# Reshaping a minibinder against a bacterial ABM domain-containing protein

The site on this bacterial ABM domain-containing protein posed a mixed chemical problem. Its helices and strands displayed phenylalanines and small alanines among acidic and basic side chains, so a partner had to cover nonpolar surface while accommodating charges that are costly to take out of water.

Target sequence: MLERVRRSEMLSLIVSVQVKPEKRKRFLEVIADNAARSVRDEPGCLRFDVVEHAEEPNHFFFYELYRDAEAFAEHKAAPHFADWRVGADECLVPGSQVNTFAEVLVSESDATAHA

The starting binder was a helical protein of 74 residues: QLLLDLSKLSKSEIRRIVVFYMDSEEQKMLAERGADETLEERRARQAYFASMYREAIEAVENGDLEKVADLLFN

The predicted pose of the binder on its target:
């Protein structure tokens, strides 16, 4: 039995979205609110990063990390997720969201410690 | 008939299967939504899935494998 059973229970999610160019400003407001409130208000949300494709404008990726599947379910039921879903449906290119669940093999948890 | 024998899995494994399935169903519905979807319809869809996630996890925690199977296959 590994003492790191907690990491094997973690659920990581990679999201890819494309944003309507005219909705970019609104999208950034909506996703920033969801990310901030997820980390602040959800004990089980361990990380929520938002990045943009380096060469394709308005193509974004999210990296989300949850303590376990229950934590992810609580995220989907949270009021800030509901706000995100409504705003996202307005801003995203329809059908562009792709969700990819992944297994955590290595995780650096200190985002403030760079090189 | 149930290819997956839920009684042989840990609660943790079942929880992962359930949330993966629910997310897949949510993404399908989002991809099929019409361009004329109203704000009320968007909110209703969100409320539906929020409830489904809660109900599914609760069924797993309660050990109600028949309800879990119903959620996954019905």
């Amino acid at each position: 039995m590994l003492e790191r059973v907690r990491r094997s229970e973690m659920l990581s999610l990679i999201v890819s979205v494309q944003v309507k160019p005219e909705k970019r400003k609104r999208f950034l407001e909506v996703i920033a609110d969801n990310a901030a409130r997820s980390v602040r208000d959800e004990p089980g949300c361990l990380r929520f990063d938002v990045v943009e494709h380096a060469e394709e404008p308005n193509h974004f990726f999210f990296y989300e990390l949850y303590r376990d599947a229950e934590a992810f379910a609580e995220h989907k039921a949270a009021p800030h997720f509901a706000d995100w879903r409504v705003g996202a449906d307005e801003c995203l290119v329809p059908g562009s969201q792709v969700n990819t669940f992944a297994e955590v093999l290595v995780s650096e948890s200190d985002a403030t410690a760079h090189a | 008939q149930l290819l997956l024998d839920l009684s042989k899995l840990s609660k943790s494994e079942i929880r992962r299967i359930v949330v993966f399935y629910m997310d897949s169903e949510e993404q399908k519905m989002l991809a099929e939504r019409g361009a004329d979807e109203t704000l009320e319809e968007r909110r209703a869809r969100q409320a539906y899935f929020a409830s489904m996630y809660r109900e599914a996890i609760e069924a797993v925690e309660n050990g109600d494998l028949e309800k879990v199977a119903d959620l996954l296959f019905n």

All structures and binding outcomes here are predictions, with no laboratory measurement behind them. The binder met the target mainly through its second and third helices. Each mutant was compared with its parent, the best design up to that point.

## Alanine 35 to glutamate

Carrying alanine 35 to glutamate, the binder was predicted to bind better than its parent. Neither side chain made a lasting contact with the target from this loop position, so the contacts did not explain the gain. The mutant became the parent.

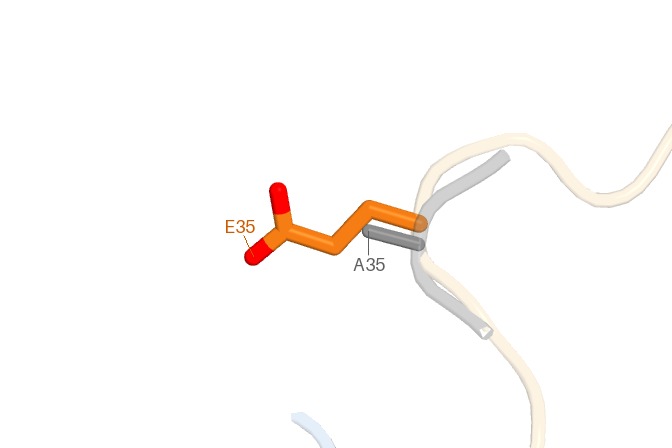
Alanine 35 to glutamate, with the old side chain gray and the new one orange; target residues, blue in close-ups, are too distant to appear. In every panel, a dashed line is a polar contact in that particular model; the discussion ignores those that don't recur across predictions.

## Phenylalanine 20 to methionine and aspartate 23 to glutamate

With phenylalanine 20 changed to methionine and aspartate 23 to glutamate, binding was expected to suffer. On helix 2, Phe20 had lain against target Leu11 and Phe101, whereas methionine reached only Phe101. Glu23 preserved the salt bridge to target Lys76 and the hydrogen bond to target Asn99. Losing the broad ring was a plausible cost, but the changes were not separated, and neither was kept.

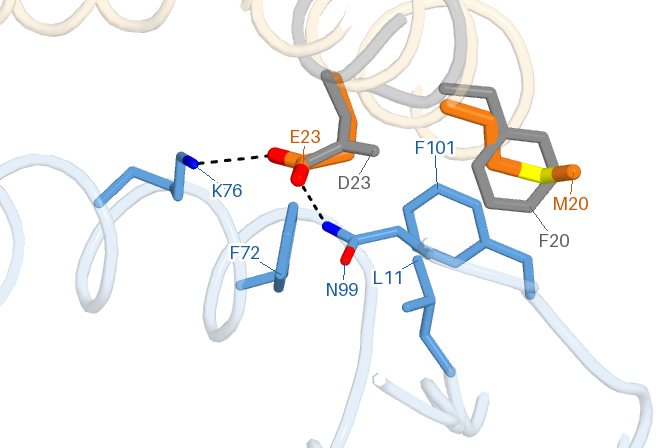
Phenylalanine 20 to methionine and aspartate 23 to glutamate, with target Leu11, Phe72, Lys76, Asn99 and Phe101.

## Leucine 30 to asparagine

For leucine 30 to asparagine, the prediction was weaker binding than the parent's. Both residues rested against target Arg85 from helix 2, but a polar amide probably suited the arginine's hydrocarbon stem less well. Leucine stayed.

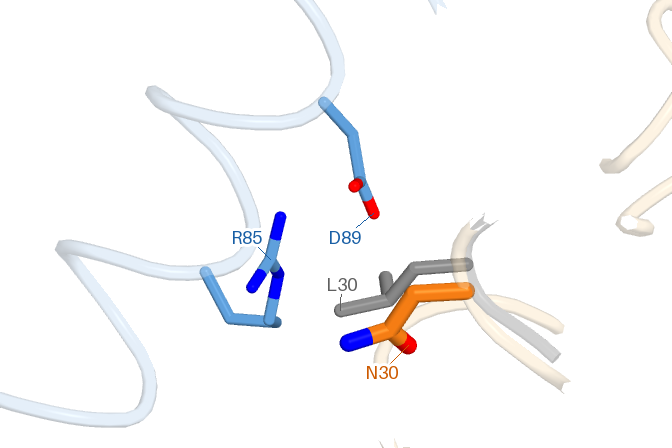
Leucine 30 to asparagine, with target Arg85 and Asp89.

## Glutamate 26 to leucine and arginine 45 to histidine

Changing glutamate 26 to leucine and arginine 45 to histidine sent predicted binding sharply downward. In the parent, Glu26 on helix 2 had paired with target Lys76, and Arg45 on helix 3 with target Asp89. The mutant could not be placed reliably on the target, so blaming the loss of these salt bridges remained an inference. It was discarded.

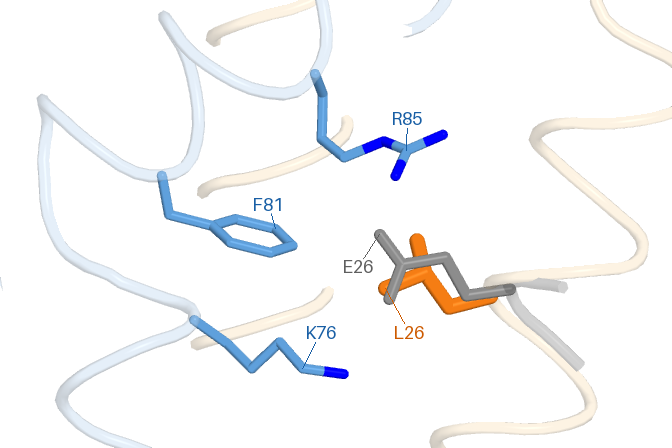
Glutamate 26 to leucine, with target Lys76, Phe81 and Arg85.

## Glutamine 27 to asparagine and glutamine 46 to alanine

Once glutamine 27 became asparagine and glutamine 46 became alanine, the binder's modelled hold loosened greatly. The shorter Asn27 only grazed target Asn99. On helix 3, Gln46 had hydrogen-bonded to the target's Lys76 backbone and touched its Phe81, Ala82 and Arg85, and alanine maintained none of this. Lost reach at either position could have mattered, and both glutamines stayed.

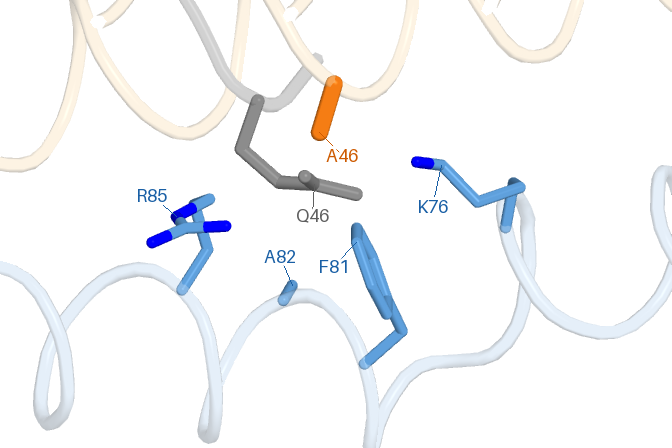
Glutamine 46 to alanine, with target Lys76, Phe81, Ala82 and Arg85.

## Phenylalanine 20 to methionine and arginine 42 to lysine

Bearing phenylalanine 20 to methionine and arginine 42 to lysine, the binder was predicted to bind worse. Lys42 on helix 3 met target Asp89 as arginine had, while Met20 again missed target Leu11. The repetition cast suspicion on the missing ring without isolating it. The parent was retained.

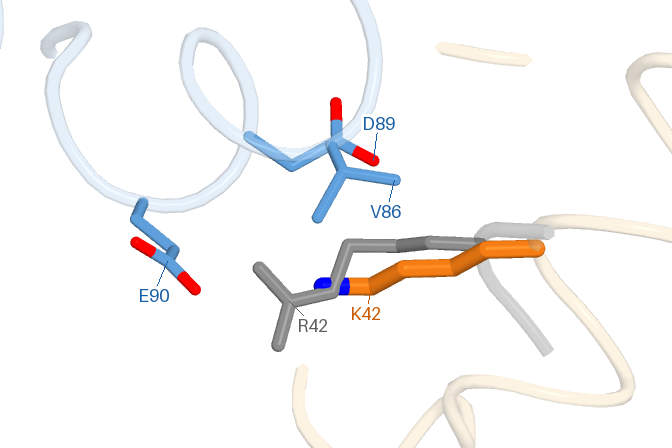
Arginine 42 to lysine, with target Val86, Asp89 and Glu90.

## Glutamate 61 to arginine and phenylalanine 73 to leucine

With glutamate 61 changed to arginine and phenylalanine 73 to leucine, binding was expected to improve. Glu61 on helix 3 had held a negative charge near target Glu70, whereas arginine formed salt bridges with target Glu70 and Glu74. Binder position 73, on helix 4, had no persistent target contact in either form. Turning repulsion into attraction was the likelier explanation, though it was not tested alone. Both changes were carried forward.

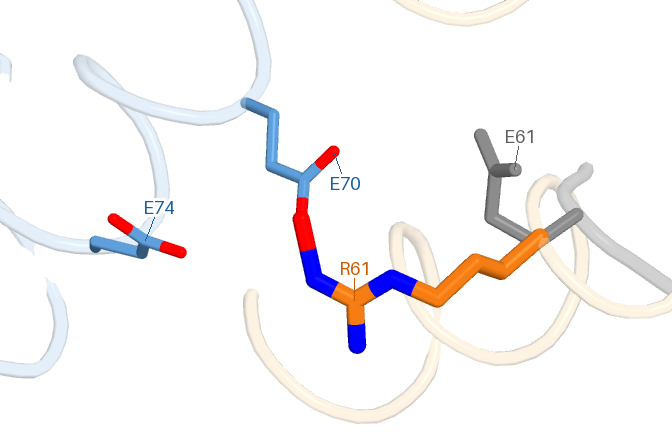
Glutamate 61 to arginine, with target Glu70 and Glu74.

## Arginine 15 to lysine

For arginine 15 to lysine, the computed verdict was stronger binding. Arg15 on helix 2 had merely brushed target Glu9, Ala69 and Glu70, but lysine made a salt bridge to Glu70. The shorter side chain apparently placed the same charge more usefully, and it entered the parent.

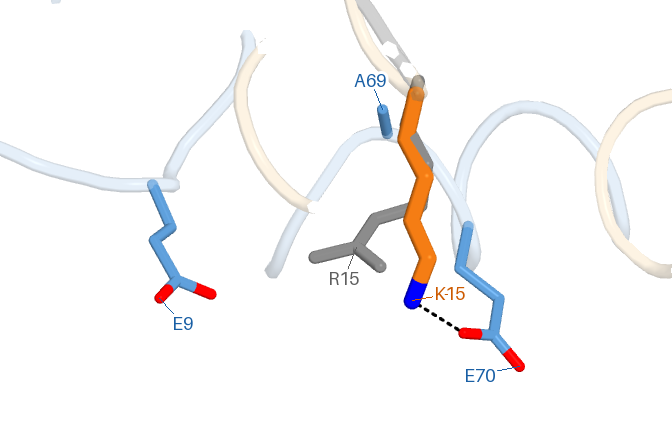
Arginine 15 to lysine, with target Glu9, Ala69 and Glu70.

## Glutamate 26 to methionine and arginine 42 to lysine

Changing glutamate 26 to methionine and arginine 42 to lysine drove predicted binding steeply down. Met26 lay against target Lys76 and Phe81 but could not pair with the lysine's charge, and the binder's Arg33 and Gln46 lost hydrogen bonds to the target backbone. New salt bridges, including one from Lys42 to target Asp89, evidently did not compensate. Neither change was kept.

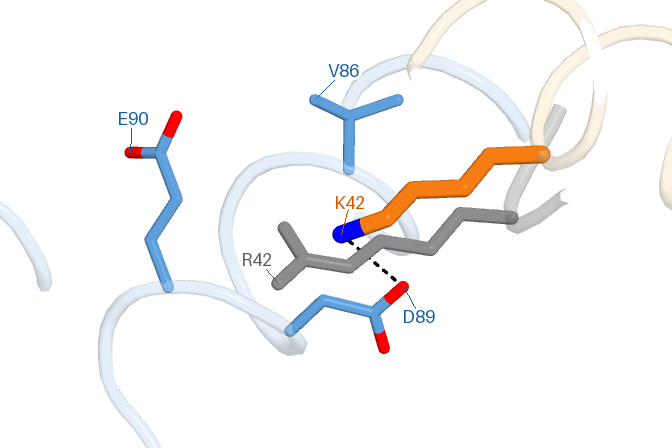
Arginine 42 to lysine, beside target Val86, Asp89 and Glu90.

## Arginine 45 to tyrosine and tyrosine 53 to aspartate

Once arginine 45 became tyrosine and tyrosine 53 became aspartate, the modelled grip was far looser. Tyr45 gave up the salt bridge to target Asp89. On the same helix, Tyr53 had covered target Phe72, Ala73 and Lys76, a surface that the small, charged aspartate scarcely reached. Either loss could have been costly, and the parent stood.

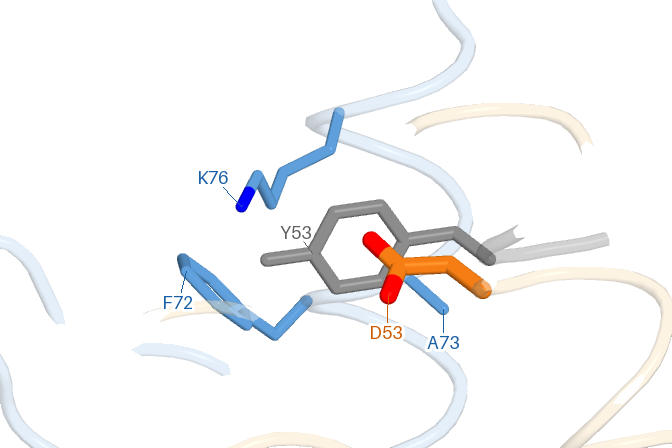
Tyrosine 53 to aspartate, with target Phe72, Ala73 and Lys76.

## Glutamate 26 to isoleucine

Carrying only glutamate 26 to isoleucine, the binder was predicted to bind far worse. Isoleucine made no stable target contact, and the binder's Phe20 and Gln27 slipped from target Leu11 and Asn99, respectively. This single change suggested that target Lys76 needed a polar partner here, consistent with the leucine and methionine mutants. Isoleucine was rejected.

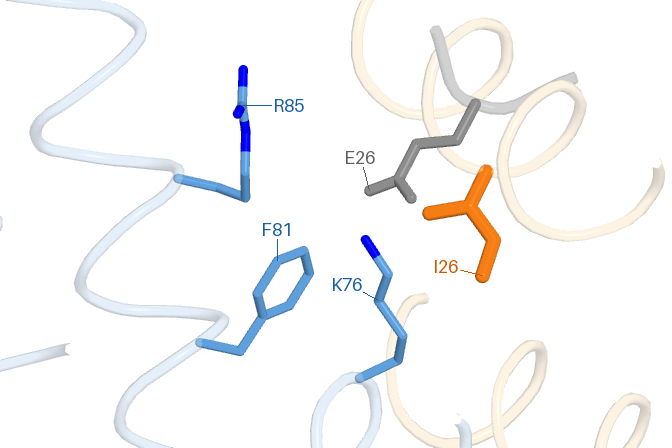
Glutamate 26 to isoleucine, with target Lys76, Phe81 and Arg85.

## Arginine 33 to glycine and glutamine 46 to alanine

With arginine 33 changed to glycine and glutamine 46 to alanine, binding was expected to weaken. Glycine removed a hydrogen bond from helix 2 to the backbone of target Asp89, and Ala46 retained only its contact with target Ala82. Both truncations sacrificed a hydrogen bond, so neither could be singled out, and both were dropped.

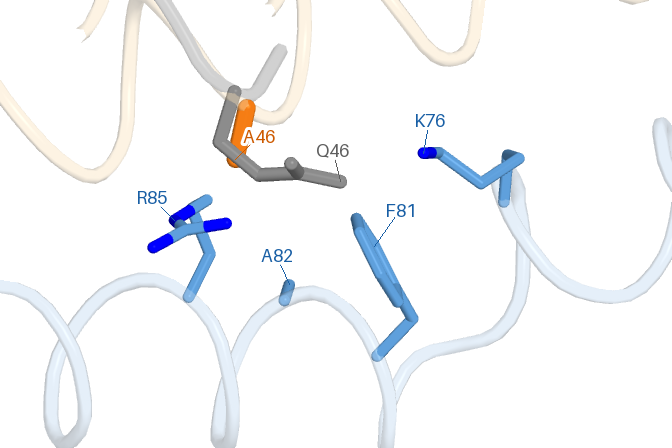
Glutamine 46 to alanine, beside target Lys76, Phe81, Ala82 and Arg85.

## Arginine 42 to lysine

For arginine 42 to lysine alone, the prediction was essentially unchanged binding. Either basic side chain leaned against target Asp89, and the parent kept arginine. This implied that the earlier losses involving Lys42 came mainly from its companions, Met20 and Met26.

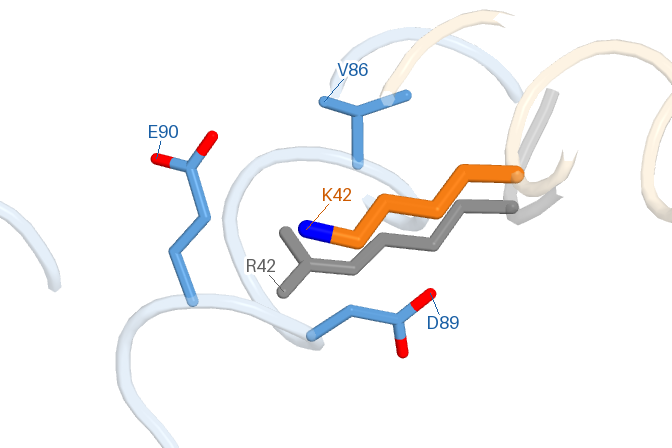
Arginine 42 to lysine, near target Val86, Asp89 and Glu90.

## Lysine 15 to methionine and glutamate 26 to glutamine

Changing lysine 15 to methionine and glutamate 26 to glutamine moved predicted binding upward. Met15 exchanged a salt bridge for close contact with target Ala69 and Glu70, while Gln26 exchanged another for a hydrogen bond to target Lys76. The binder's Arg16, Val19 and Ile57 also gained contacts along that target helix. Unlike the nonpolar replacements, glutamine still offered the target lysine an oxygen, which may explain why it was tolerated. This mutant became the parent.

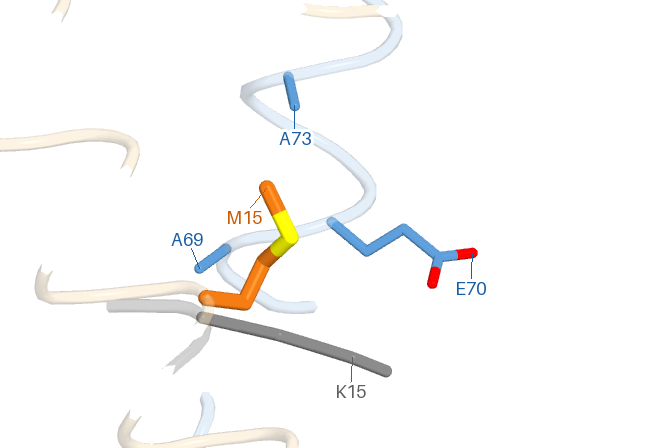
Lysine 15 to methionine, with target Ala69, Glu70 and Ala73.

## Tyrosine 53 to methionine

Once tyrosine 53 became methionine, the computed hold loosened. Methionine still touched target Ala73 and Lys76 and added Ala77, but the binder's Gln46 lost its hydrogen bond to the target backbone and its Ile57 left target Glu70. The rigid ring may have supported the surrounding fit better than a flexible chain. Tyrosine stayed.

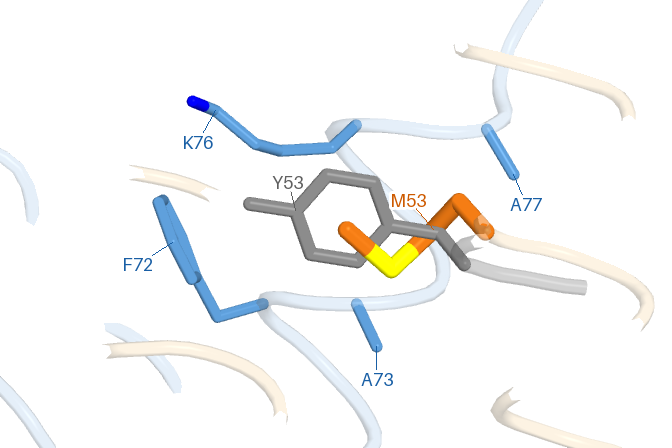
Tyrosine 53 to methionine, with target Phe72, Ala73, Lys76 and Ala77.

## Glutamine 26 to glutamate

Carrying glutamine 26 to glutamate, the binder was predicted to bind much like its parent. A salt bridge to target Lys76 replaced the hydrogen bond, so either polar interaction seemed sufficient. The reversal also pointed to Met15 as the source of the earlier paired gain. Gln26 was retained.

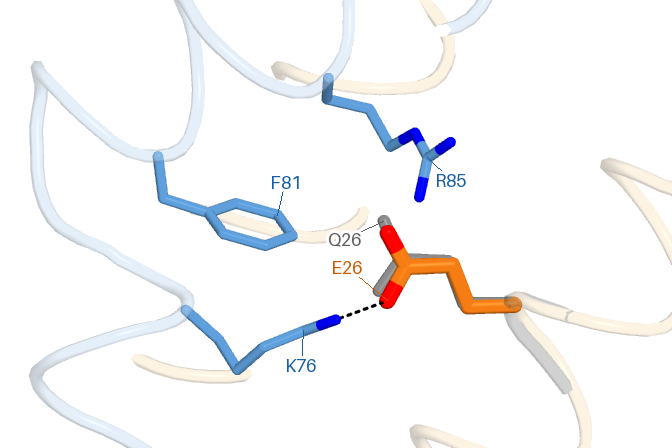
Glutamine 26 to glutamate, with target Lys76, Phe81 and Arg85.

## Glutamate 35 to aspartate

With glutamate 35 changed to aspartate, binding was expected to stay about the same. Neither acidic residue engaged the target consistently from the loop, which fitted an indifference to their length. Glu35 remained.

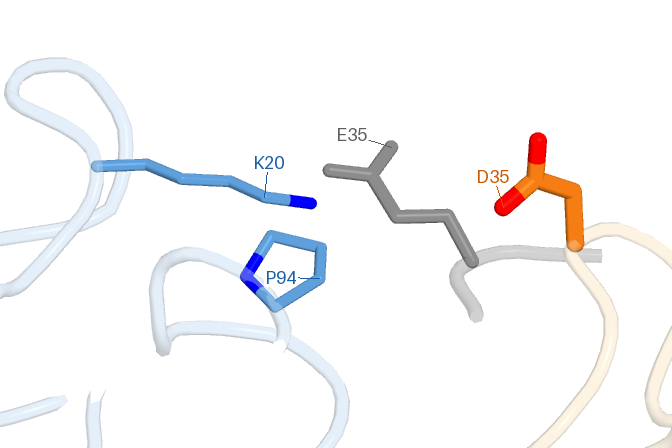
Glutamate 35 to aspartate, with target Lys20 and Pro94.

## The resulting design and what the target favored

The best design was the mutant that introduced Met15 and Gln26 while inheriting Glu35, Arg61 and Leu73. It was predicted to bind far better than the starting binder, with a confidently modelled interface.

Final sequence: QLLLDLSKLSKSEIMRIVVFYMDSEQQKMLAERGEDETLEERRARQAYFASMYREAIEAVRNGDLEKVADLLLN

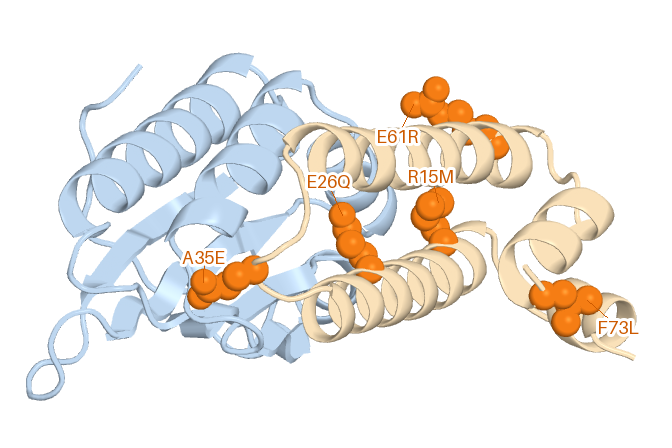
The final complex, with the target pale blue, the binder pale orange and side chains that differ from the start as orange spheres.

On binder helix 2, the predictions favored methionine at 15 against target Ala69 and Glu70, an aromatic ring at 20 across target Leu11 and Phe101, and leucine at 30 beside target Arg85. Target Lys76 was best served by the binder's Asp23 together with glutamine or glutamate at 26.

On helix 3, they favored tyrosine at 53 over target Ala73 and Lys76. Paired changes also supported, less directly, glutamine at 46 reaching the target backbone, arginine at 45 facing target Asp89, and arginine at 61 facing target Glu70 and Glu74. Binder position 42 accepted arginine or lysine, and loop position 35 either acidic residue.

The predictions argued most clearly against a nonpolar residue at binder position 26. They also discouraged removing the rings at 20 and 53, shortening Gln46, or leaving a negative charge opposite target Glu70.